The target is an AAA domain protein from Pseudomonadota, possibly just one domain of it: MSNLSAIGLCGPHRTGKTTLARAYAEKHGIPFVVTSTSAVFAKHGLDPAAPMDFKTRIDIQLKILDAAEEAWQKHGESAWITDRTPLDMLMYTLGDIQGGTEVDPTEVNGYASRCFDVTERLFGKLVAVQPGIPLVHEPGKAALNLPYLDHLNTVMIGLLFSESNRTPHSVIPRHVLDIEHRIRHIEQ

The starting design is an 88-residue minibinder: MKKIKMSKSMAKGLLSTLKIANKLNKENPEGREYGFMLLKGYATVLALDFGIMTEKEVKEKLKEISKNKDKYKEAKKFLKKVKKEINK

Binder helix 1 lies against target L146, P147, D150 and H151 and extends to I97. Helix 2 runs from target P105 across V155, I157 and L159 to R174, while helix 3 covers target F161 and the H169 to V171 strand. All structures and outcomes here are computed predictions, plausible but unverified by experiment.

## Trial 1: S16->I

Checked in silico, S16->I looks like an upgrade. The helix 1 serine only grazes target H151, whereas isoleucine rests against both P147 and H151, whose rings probably suit a larger nonpolar neighbour. This becomes the working design.

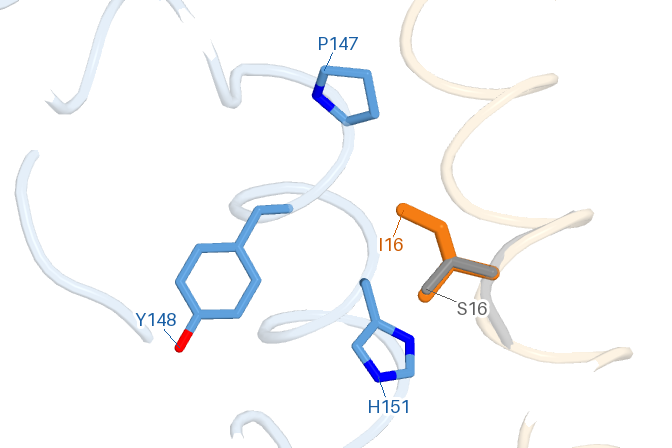
S16->I by target P147, Y148 and H151, with the old side chain gray, the new one orange and target residues blue. Dashes in these pictures mark polar contacts in a single prediction; the discussion ignores those that don't recur across predictions.

## Trial 2: S9->F and I20->L

The S9->F, I20->L variant's predicted affinity is far lower than the working design's. Phenylalanine trades serine's hydrogen bonds to target D150 and the L146 backbone for packing around I133 and P147. Binder position 20 switches from target H151 to I97. Either change could be responsible, and both are dropped.

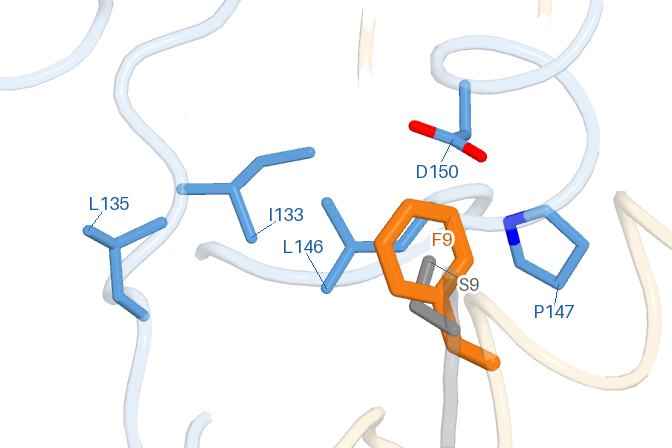
S9->F by target I133, L146, P147 and D150.

## Trial 3: E30->D and D49->N

With E30->D and D49->N, the binder is predicted to bind more tightly. Binder position 30 touches target P105 either way. At the other end of helix 2, asparagine gives up a salt bridge with target R174 but stays against it and hydrogen bonds to Q130. Both changes are kept, though their contributions can't be separated.

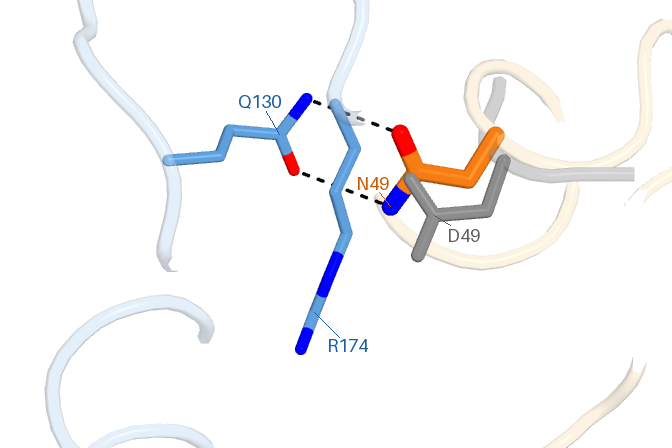
D49->N by target Q130 and R174.

## Trial 4: N28->Q and E55->A

After N28->Q and E55->A, the binder is expected to bind much more loosely. Loop position 28 hardly reaches the target in either form. Alanine in helix 3 loses glutamate's contact with target S170 and its hydrogen bond to the V171 backbone, making it the likelier cause. Neither is kept.

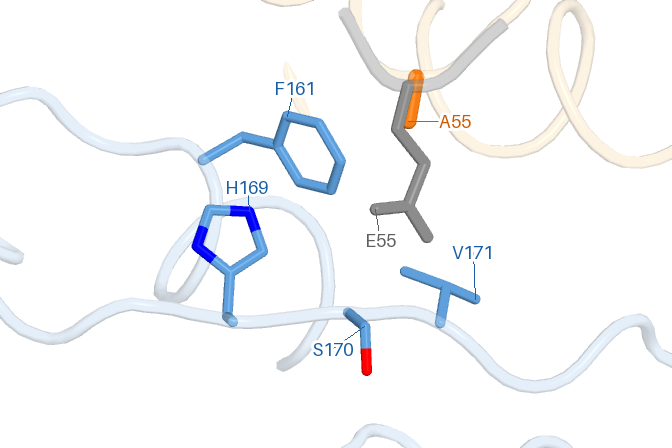
E55->A by target F161, S170 and V171.

## Trial 5: M37->Y and V45->W

Carrying M37->Y and V45->W, the binder forms a much weaker modelled interaction. Tyrosine reaches target F116 and S162 but leaves G158, and tryptophan abandons target T154 and I157 for N153 and R174. The rings may be too bulky for helix 2 to sit closely, despite new contacts elsewhere. Both are dropped.

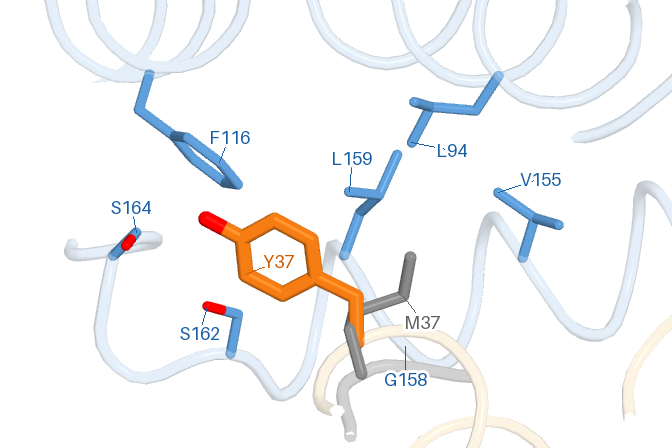
M37->Y by target F116, G158, L159 and S162.

## Trial 6: Y34->E and L48->F

The changes are Y34->E and L48->F, and the predicted outcome is a steep decline. Binder Y34 normally meets target L94 and I97, and binder L48 meets target F161 and V171. Burying a charge could be costly, but the variant has no reliable placement from which to read new contacts. It is discarded.

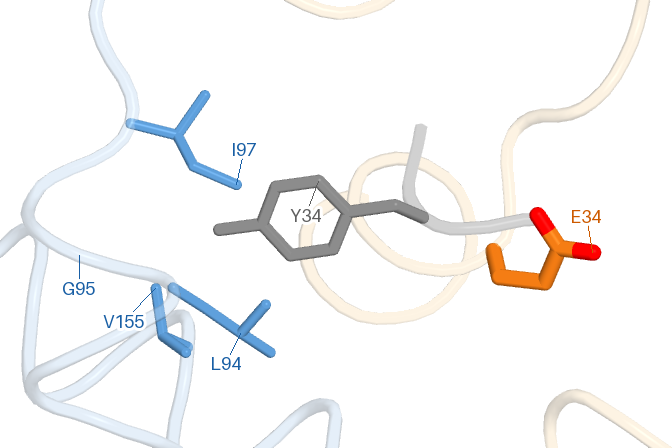
Y34->E by target L94, I97 and V155, with the variant laid onto the earlier design's pose.

## Trial 7: S9->W

In silico, S9->W looks like a downgrade. Tryptophan keeps serine's contact with target L146 and adds P147, so the contacts alone don't explain it. Together with the earlier phenylalanine, this suggests that large rings fit poorly here. Serine stays.

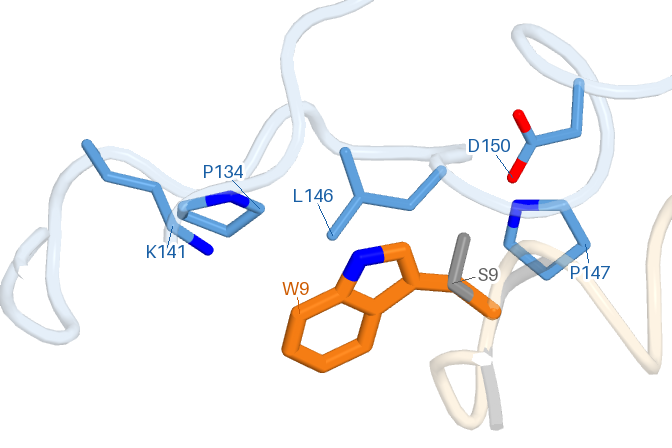
S9->W by target L146, P147 and D150.

## Trial 8: N49->Q and E55->K

Computed affinity for the N49->Q, E55->K variant is far lower. The longer amide loses the hydrogen bond to target Q130. Lysine bonds to the backbone of target H169 instead of V171, while binder K59 loses its packing against that histidine. Both polar sites may depend on precise geometry, and neither change is kept.

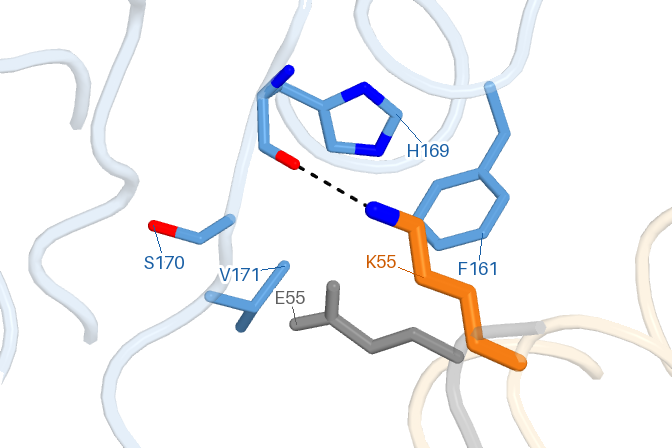
E55->K by target F161, H169 and V171.

## Trial 9: M10->W

With M10->W, the binder is predicted to bind about as tightly. Tryptophan still lies against target D150, adds a hydrogen bond to it through the binder backbone, and reaches target R174. The extra contacts bring no evident benefit, so methionine stays.

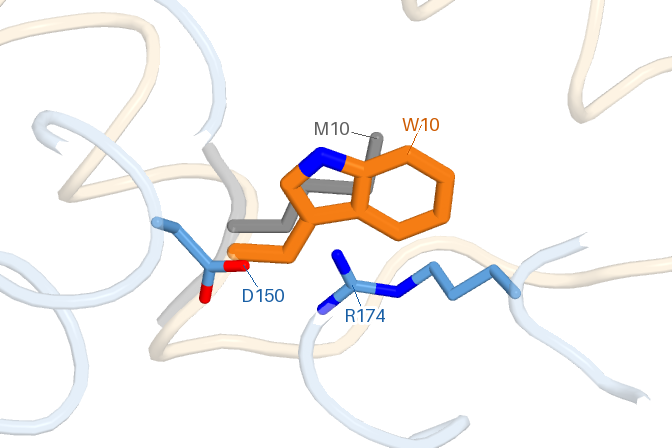
M10->W by target D150 and R174.

## Trial 10: L48->R

After L48->R, expected binding is much looser. Leucine sits against target F161 and V171, whereas the arginine variant cannot be placed with confidence. That greasy patch probably offers a charged group nothing to replace the water it would shed. Leucine stays.

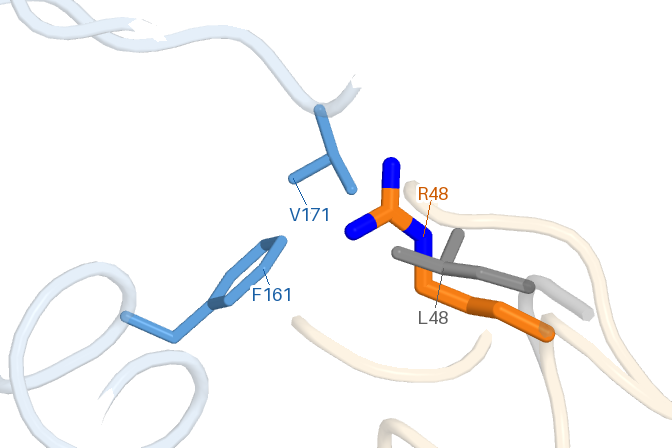
L48->R by target F161 and V171.

## Trial 11: K23->F and Y34->F

Carrying K23->F and Y34->F, the binder forms a stronger modelled interaction. Hydrogen bonds to the backbones of target G99 and L94 disappear. In exchange, binder F23 spreads along the target's I97 to G100 loop, and binder F34 nestles among target L94, V108, N109 and A112. Broader nonpolar packing plausibly explains the pair's gain, and both join the working design.

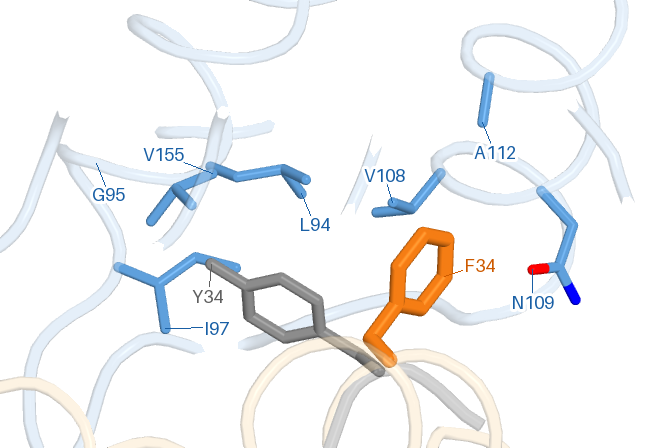
Y34->F by target L94, V108, N109 and A112.

## Trial 12: K59->R

The change is K59->R, and predicted binding is essentially unchanged. Arginine preserves the contact with target F161 and the hydrogen bond to the H169 backbone, and adds one to that histidine's side chain. Binder I4 loses touch with target I133, perhaps offsetting this. Lysine stays.

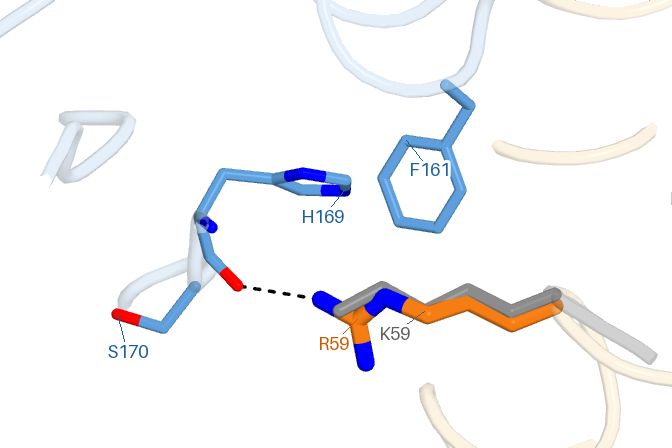
K59->R by target F161, H169 and S170.

## Trial 13: G13->E and I20->V

Checked computationally, G13->E with I20->V looks like a large downgrade. Glycine lies close to target P147, D150 and H151. Glutamate presses on that proline and brings negative charge near the aspartate, and binder S9 loses its hydrogen bonds. The shorter valine also largely withdraws from target I97 and Q98. Either could hurt, so both are dropped.

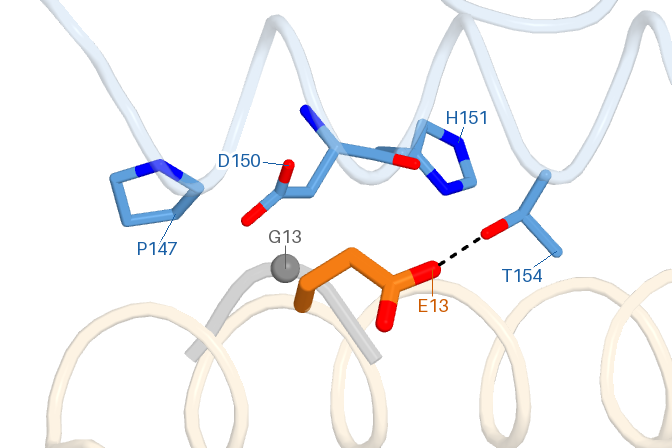
G13->E by target P147, D150 and H151.

## Trial 14: E27->L

The E27->L variant's predicted affinity is higher. Glutamate, at the end of helix 1, has no steady partner, but leucine settles against target P105. Binder N28 and D30 also gain hydrogen bonds to target T106, suggesting that covering the proline helps seat the neighbouring turn. The change is carried forward.

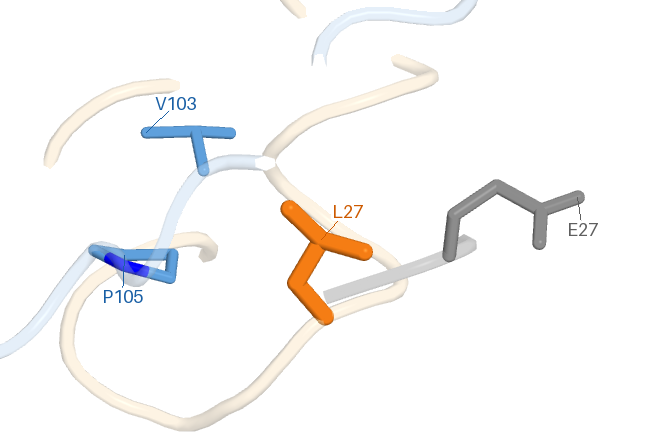
E27->L by target V103 and P105, with the old binder laid onto the new pose.

## Trial 15: F34->N

With F34->N, the binder is predicted to bind far less tightly. Packing against target L94, V108, N109 and A112 vanishes, the binder shifts, and asparagine merely brushes target P147. Helix 1 loses contacts too, so the ring probably anchors the overall pose. Phenylalanine stays.

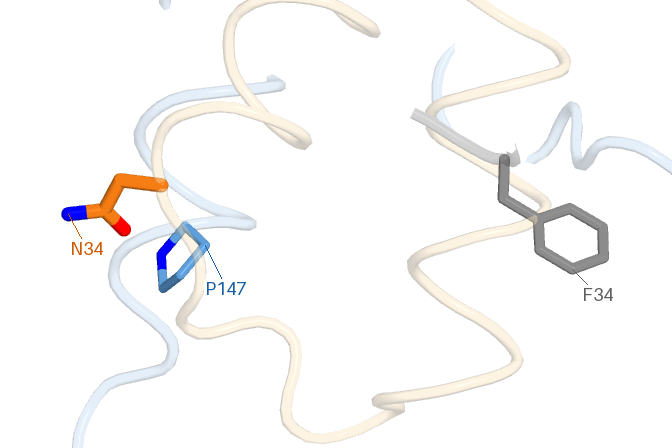
F34->N by target P147, with the old binder laid onto the new pose.

## Trial 16: G13->R and L38->D

After G13->R and L38->D, the binder is expected to bind much more loosely, and no dependable pose emerges. Arginine may crowd glycine's spot beside target P147 and H151, while aspartate puts a charge where leucine meets nonpolar target V155. The effects can't be separated, and neither change is kept.

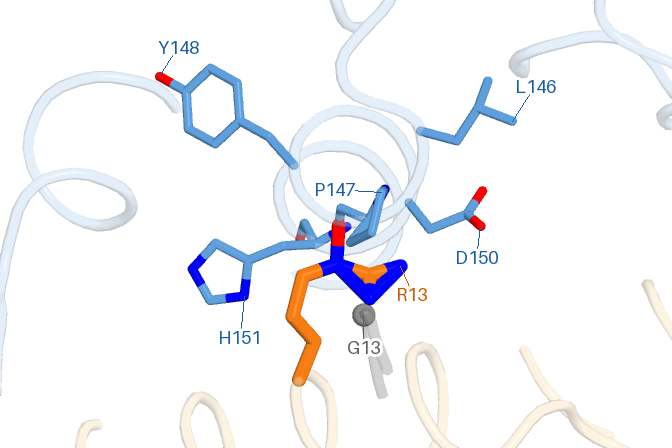
G13->R by target P147, D150 and H151.

## Trial 17: M10->Q and N28->M

The changes are M10->Q and N28->M, and the computed outcome is a decline. Glutamine keeps the contact with target D150. The new methionine touches target V103 and P105, but both it and binder D30 lack the earlier hydrogen bonds to target T106, which seems the likelier cost. Both changes are dropped.

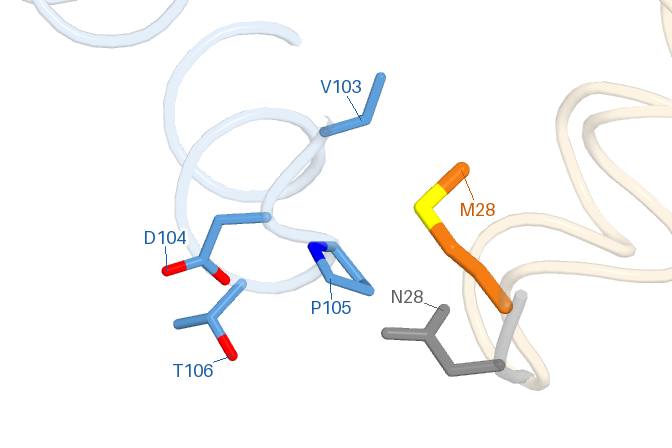
N28->M by target V103, P105 and T106.

## The resulting design

The best design comes from trial 14. It carries S16->I, K23->F, E27->L, E30->D, Y34->F and D49->N, and is predicted to bind far better than the start.

Its sequence is: MKKIKMSKSMAKGLLITLKIANFLNKLNPDGREFGFMLLKGYATVLALNFGIMTEKEVKEKLKEISKNKDKYKEAKKFLKKVKKEINK

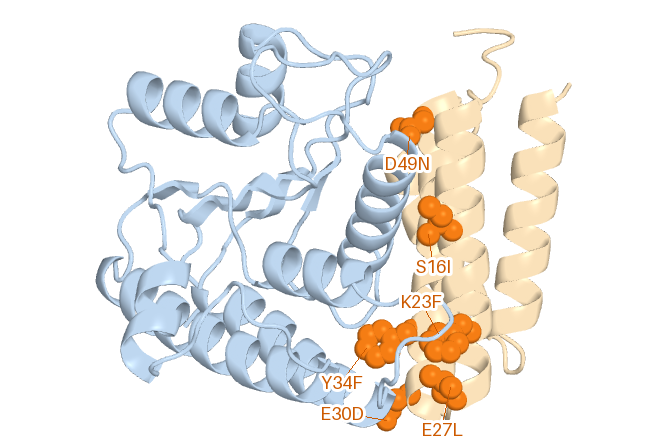
The final complex, with the target pale blue, the binder pale orange and side chains that differ from the start as orange spheres.

The predictions favor a nonpolar core, with phenylalanine at binder position 34 against target L94 and V108, and leucine at 48 against target F161 and V171. Moderately sized hydrophobic residues also seem to suit binder positions 37, 38 and 45, though that evidence comes from paired changes. Helix 1 benefits from isoleucine at 16 by target P147, leucine at 27 by target P105, and possibly phenylalanine at 23.

Around this core, the favored design keeps hydrogen bonds from binder N28 and D30 to target T106, binder N49 to target Q130, and binder E55 to the target V171 backbone. The predictions argue against charged or small polar residues in the core, large rings at binder position 9 and, more tentatively, extra bulk at 13, 37 and 45.